A minibinder for a copepod saposin B-type protein

The surface covered by the binder was a helical patch on a saposin B-type domain-containing protein from Tigriopus californicus, with leucine, isoleucine and valine side chains lying beside acidic and polar ones. Nothing here was measured: the structures, outcomes and effects on binding were all computational predictions.

The target sequence: MKTSAVFLLALVASTMAVPHHSNMKALSQARIDVFCDICQVLIQDLDDFITDDTTEGDILGFLENICVPLGLIGLEDICRSFIEEYGPDIIDQLVNENLSPSLLCGPQGLGICDA

The starting binder, 69 residues long: NPPTFAEEVLQTIDELEPIHVEHARKTGQDPDEARRLINEIRETYKRTGDFAGFLKQYLAIYAKFFGPQ

This is the structural model for those sequences.
Amino acid sequence: MKTSAVFLLALVASTMAVPHHSNMKALSQARIDVFCDICQVLIQDLDDFITDDTTEGDILGFLENICVPLGLIGLEDICRSFIEEYGPDIIDQLVNENLSPSLLCGPQGLGICDA
Amino acid sequence: NPPTFAEEVLQTIDELEPIHVEHARKTGQDPDEARRLINEIRETYKRTGDFAGFLKQYLAIYAKFFGPQ
């Protein structure tokens, strides 16, 4: 079945008019700088989450779910890479070393932000 | 010339707006409130350039509309 000229023009215009979805890809390609930003977001929610009763398992569960909302902005995979790389150290710093969540991202903790 | 990082963030916010508005409408929530909150994020990011602040505000909006009601 032959495609009409109007349909072919609409397809070409759609592909030419669509900016490549670089904002989602560029956000994920900036991942090195984004790790610090993700960590800063994480510690804001962790500070509210952690109580005297909070366990390692509670923190692990929290970490497994923090990346889901970032899927709408194309950052879920980079967020999961961050948690995979730093999750054990996060738990160790918070549980075994009792590091304040506010210090987690800086040189006293993970060292992924300059301050 | 490729877009700057800030331009990509603003484009992402523009793409988020209809998603949040339609989700609010479909789930019986307030689509005008969803639009207002996304516009607030856009204006704050234009003023500050603070990507971590953008992420924090976005996660709060996400929890409000996609979290337990």

The binder met the target with its first and third helices. In each round, a script made substitutions in the best design so far, called the parent, and the variant was compared with it.

Round one changed E to Q at position 8, T to I at 12 and K to L at 56. These had touched, respectively, target A26, target M24, L27 and I73, and target Q44. The variant scored below the parent and had no reliable pose, leaving the cause unclear.

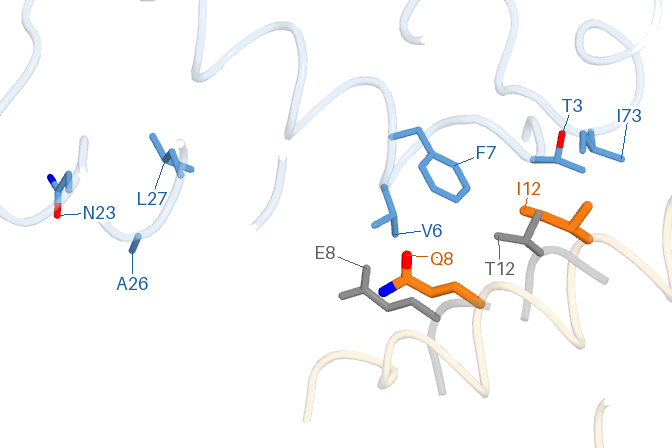
T to I at 12 and E to Q at 8 near target A26, L27 and I73, with old side chains gray, new ones orange and target residues blue. These views use one predicted model apiece and draw its polar contacts as dashes; only those that persist from model to model count as bonds in the text.

Round two tried E to D at position 8, F to Y at 51 and F to I at 66. Binder E8 had touched target A26, while F51 lay against target L27, V34, D37 and L75, and F66 against target L72. The design scored far below the parent and could not be placed confidently. A hydroxyl in the largely greasy surroundings of position 51 was one possible cost.

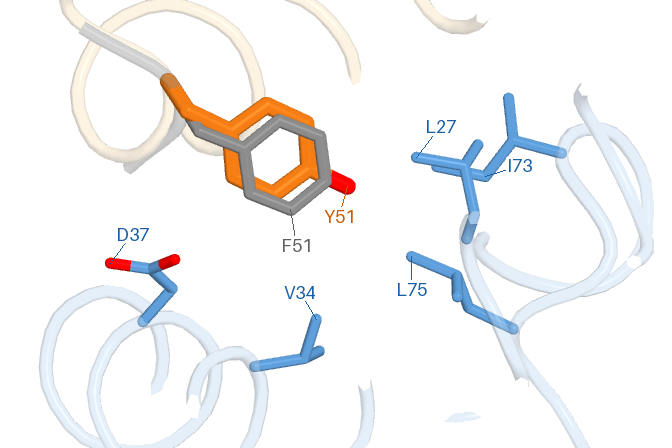
F to Y at 51, with target L27, V34, D37 and L75.

Round three combined E to Q at position 8, Q to M at 11 and A to L at 52. Binder E8 had met target A26, Q11 had no steady partner, and A52 touched target D37. This scored above the parent and replaced it. In a shifted pose, binder Q8 touched target L11, M11 stayed free, and L52 reached both target D37 and Q40. Leucine's longer reach may have helped, though it was not tested alone.

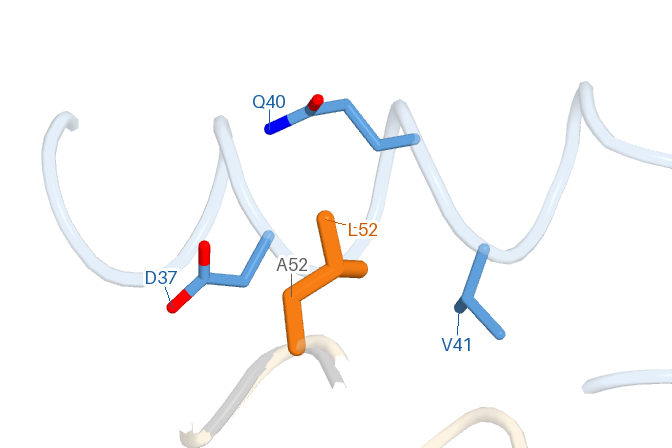
A to L at 52, with target D37, Q40 and V41.

Round four brought E to S at position 15, L to E at 52 and K to H at 56. Binder E15 had hydrogen-bonded to the backbone of target S4, L52 covered target D37 and Q40, and K56 touched target Q44. The result scored far below the parent. Binder S15 and H56 only grazed the target, and L55 lost target V41. The new E52 sat near target D37, where like charges probably repelled.

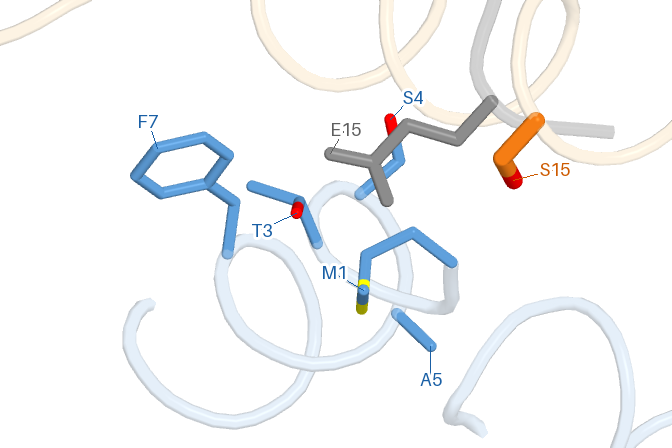
E to S at 15, with target T3, S4 and A5.

In round five, the substitutions were E to I at position 15, the partner of target S4, and L to A at 52, beside target D37 and Q40. They scored far below the parent, with no dependable pose. Isoleucine's side chain cannot hydrogen-bond and alanine covers less surface, so either could have contributed.

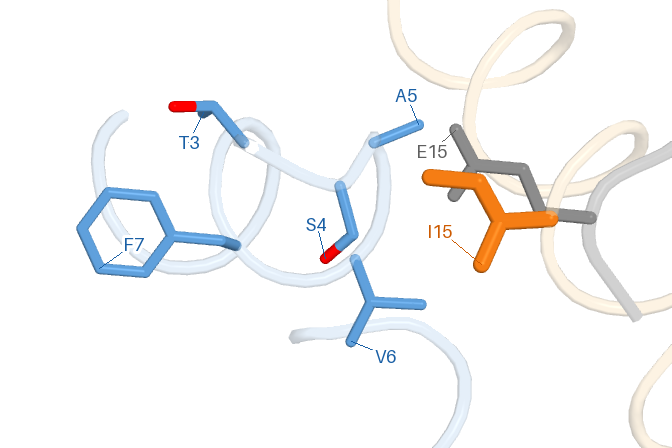
E to I at 15, with target S4, A5 and V6.

Round six changed E to K at position 15, Y to R at 58 and Y to M at 62. Binder E15 had bonded to target S4. Both tyrosines touched target L72, with Y58 also meeting I73 and bonding to the backbone of P69, and Y62 resting on P69. The variant scored far below the parent, and its placement was uncertain. Removing two rings from this hydrophobic patch was plausibly costly.

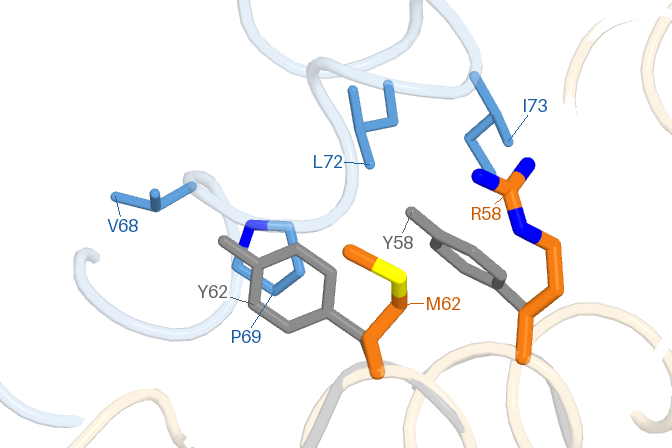
Y to R at 58 and Y to M at 62, with target P69, L72 and I73.

Round seven moved to the second helix, with I to L at position 41 and T to N at 44, neither in steady contact with the target. The pair scored above the parent and was carried forward. The new residues made no steady contact either, and binder Y58 lost target L72, so the contacts did not explain the gain.

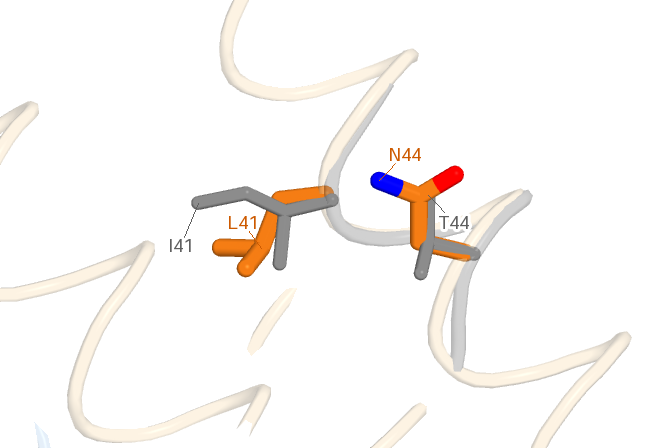
I to L at 41 and T to N at 44, with no target residue near enough to draw.

Round eight tried A to P at position 6, D to S at 50 in a loop, and K to R at 56. Only binder K56 had a steady partner, target Q44. The variant scored about level with the parent, which stayed. The pose shifted and binder R56 hydrogen-bonded to target Q44, but a new bond evidently did not guarantee a better design.

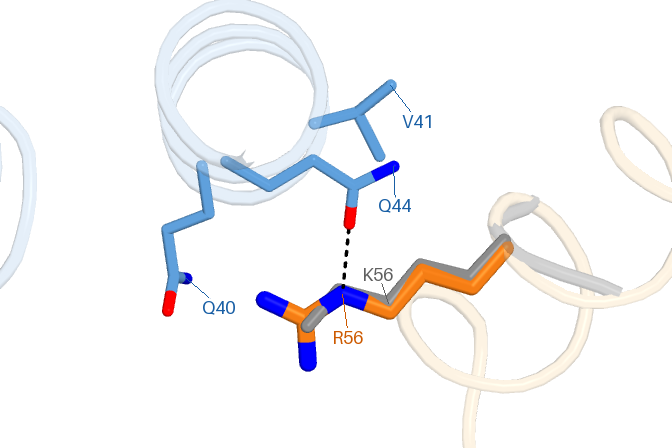
K to R at 56, with target Q40, V41 and Q44.

Round nine introduced F to W at position 51, L to Y at 52 and F to W at 54. These had covered target D37 and L75, D37 and Q40, and I73, respectively. The design scored far below the parent, and no trustworthy pose emerged. Three larger side chains may have crowded the interface.

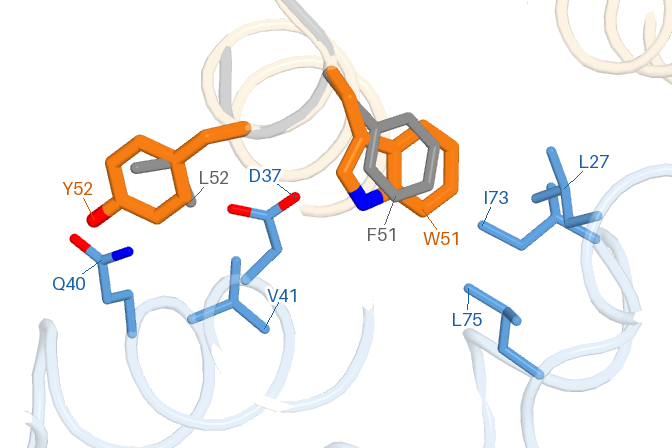
L to Y at 52 and F to W at 51, with target D37, Q40 and L75.

Round ten made Q to R at position 8, by then without a steady partner, L to A at 52, next to target D37 and Q40, and K to N at 56, next to target Q44. It scored far below the parent, without a credible pose. Shortening two contact residues on the third helix may have cost it coverage.

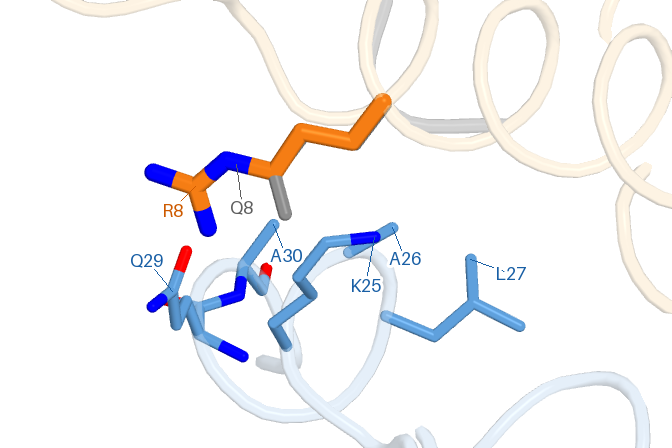
Q to R at 8, with target A26, L27 and Q29.

Round eleven placed N to D at position 44 and Q to D at 57, both lacking steady target contacts. The two designs scored about the same, and the parent was kept. Neither aspartate engaged the target, which probably explained why the added charge was tolerated.

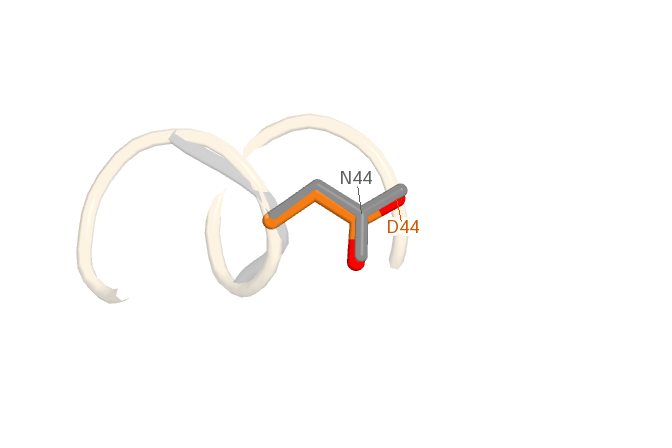
N to D at 44, with no target residue within drawing range.

Round twelve changed M to Q at position 11, L to A at 52 and F to Y at 66. Binder M11 had been free, L52 touched target D37 and Q40, and F66 touched target L72. This scored below the parent. The new residues kept the same partners, so the contacts offered little explanation, although alanine would bury less surface than leucine.

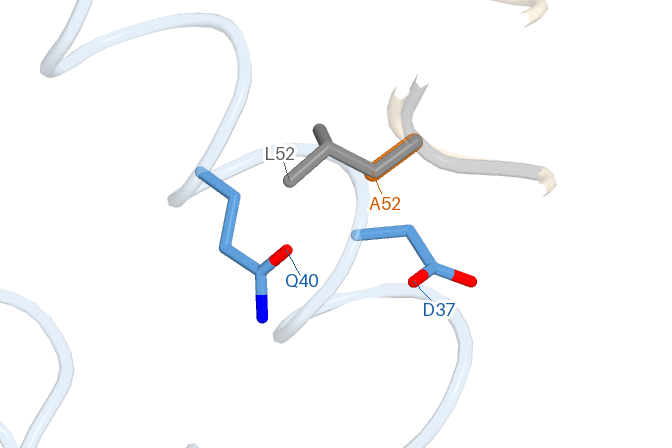
L to A at 52, with target D37 and Q40.

Round thirteen paired K to R at position 56, beside target Q44, with L to E at 59, which had rested on target V41 and P69. The pair scored far below the parent. Binder R56 again bonded to target Q44, but E59 lay near the acidic target D45, and binder Y58 lost its bond to target P69. Since arginine had been tolerated in round eight, the likelier cause was trading hydrophobic packing for charge repulsion at 59.

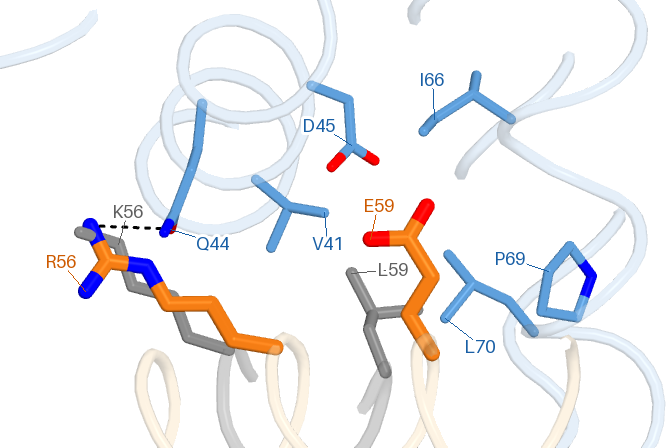
L to E at 59 and K to R at 56, with target V41, Q44, D45 and P69.

Round fourteen tried F to P at position 5, F to H at 51 and L to F at 55. Binder F5 no longer had a steady contact, while F51 met target D37 and L75, and L55 met target D37 and V41. The variant scored far below the parent and had no convincing placement. A more polar ring at 51, extra bulk at 55 or proline in the first helix could each have hurt.

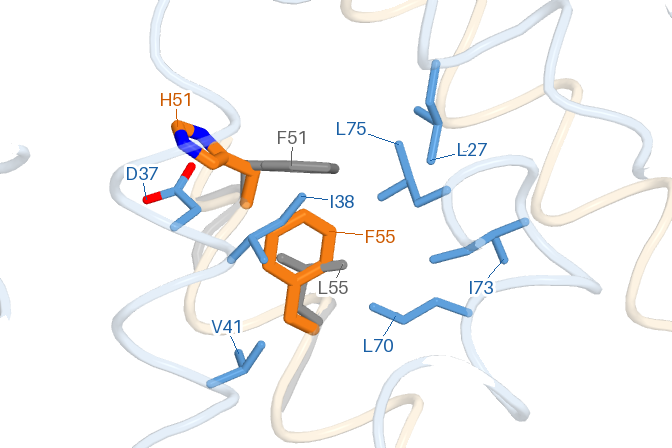
L to F at 55 and F to H at 51, with target D37, V41 and L75.

Round fifteen combined H to F at position 20, H to Q at 23 and K to R at 56. Binder H20 had only brushed target L72, H23 had no steady partner, and K56 touched target Q44. The design scored far above the parent and took its place. Binder F20 now packed against target L72, Q23 stayed free, and R56 bonded to target Q44. That bond had appeared before without a gain, making the hydrophobic ring at 20 an attractive explanation, though no variant isolated it.

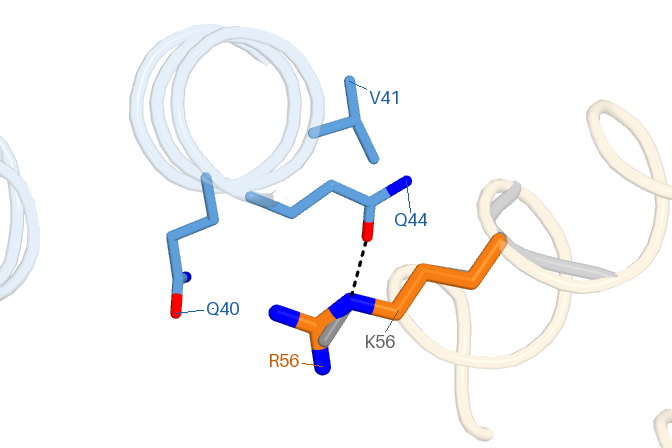
K to R at 56, beside target Q40, V41 and Q44.

Round sixteen made F to H at position 51, L to A at 52 and Y to G at 58. The first two had covered target D37, L75 and Q40, while binder Y58 touched target I73 and bonded to the backbone of P69. It scored far below the parent, with the pose unresolved. Glycine removed both ring and hydroxyl, and may also have loosened the helix.

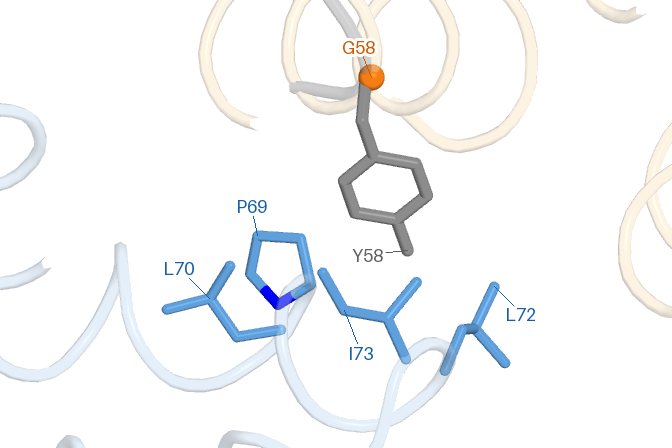
Y to G at 58, with target P69, L70, L72 and I73.

Round seventeen changed Q to I at position 8, which had no steady partner, and T to W at 12, which touched target I73. The variant scored far below the parent. Binder I8 grazed target L8, W12 met target I73 and L75, and Y58 gained target L70. The pose had shifted, so tryptophan may have won its contacts by disturbing the overall fit.

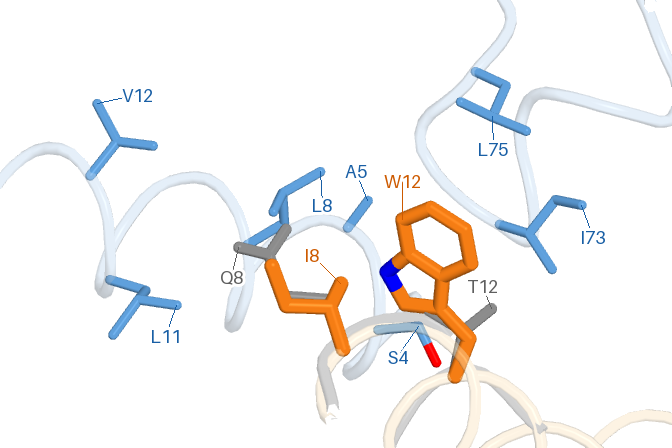
T to W at 12 and Q to I at 8, with target L8, I73 and L75.

The best design overall came from round fifteen and also carried the substitutions of rounds three and seven. It scored far above the start, with a confidently predicted interface.

Its sequence: NPPTFAEQVLMTIDELEPIFVEQARKTGQDPDEARRLINELRENYKRTGDFLGFLRQYLAIYAKFFGPQ

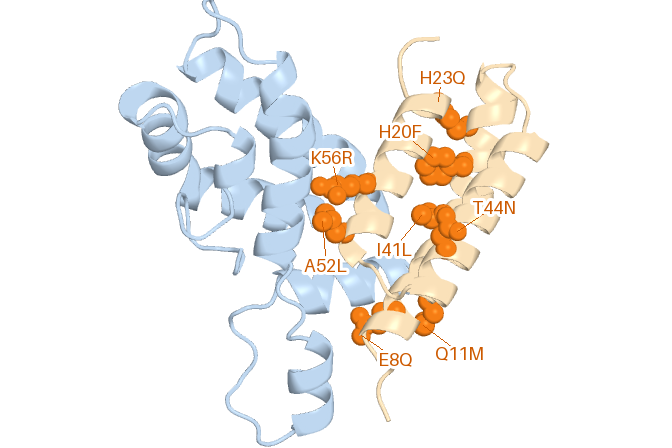
The final complex, with the target pale blue, the binder pale orange and side chains that differ from the start as orange spheres.

What the predictions favored on this target was hydrophobic cover for its P69, L72 and I73. Binder L16, F20, F54, Y58, Y62 and F66 supplied it, mostly with aromatic rings, alongside the small T12. Over target D37, Q40, V41, L70 and L75, they favored phenylalanine at binder position 51 and leucines at 52, 55 and 59. Hydrogen bonds completed the modelled interface: binder Y58 to the backbone of target P69, binder R56 to target Q44, and the backbone of binder P3 to target Q29.

The predictions disfavored acidic residues at binder positions 52 and 59, near target D37 and D45. They also went against variants that shrank 52, replaced E15, F51 or Y58, or put tryptophan at 12 or 54. Because substitutions always came in groups, these preferences remained inferences about individual positions.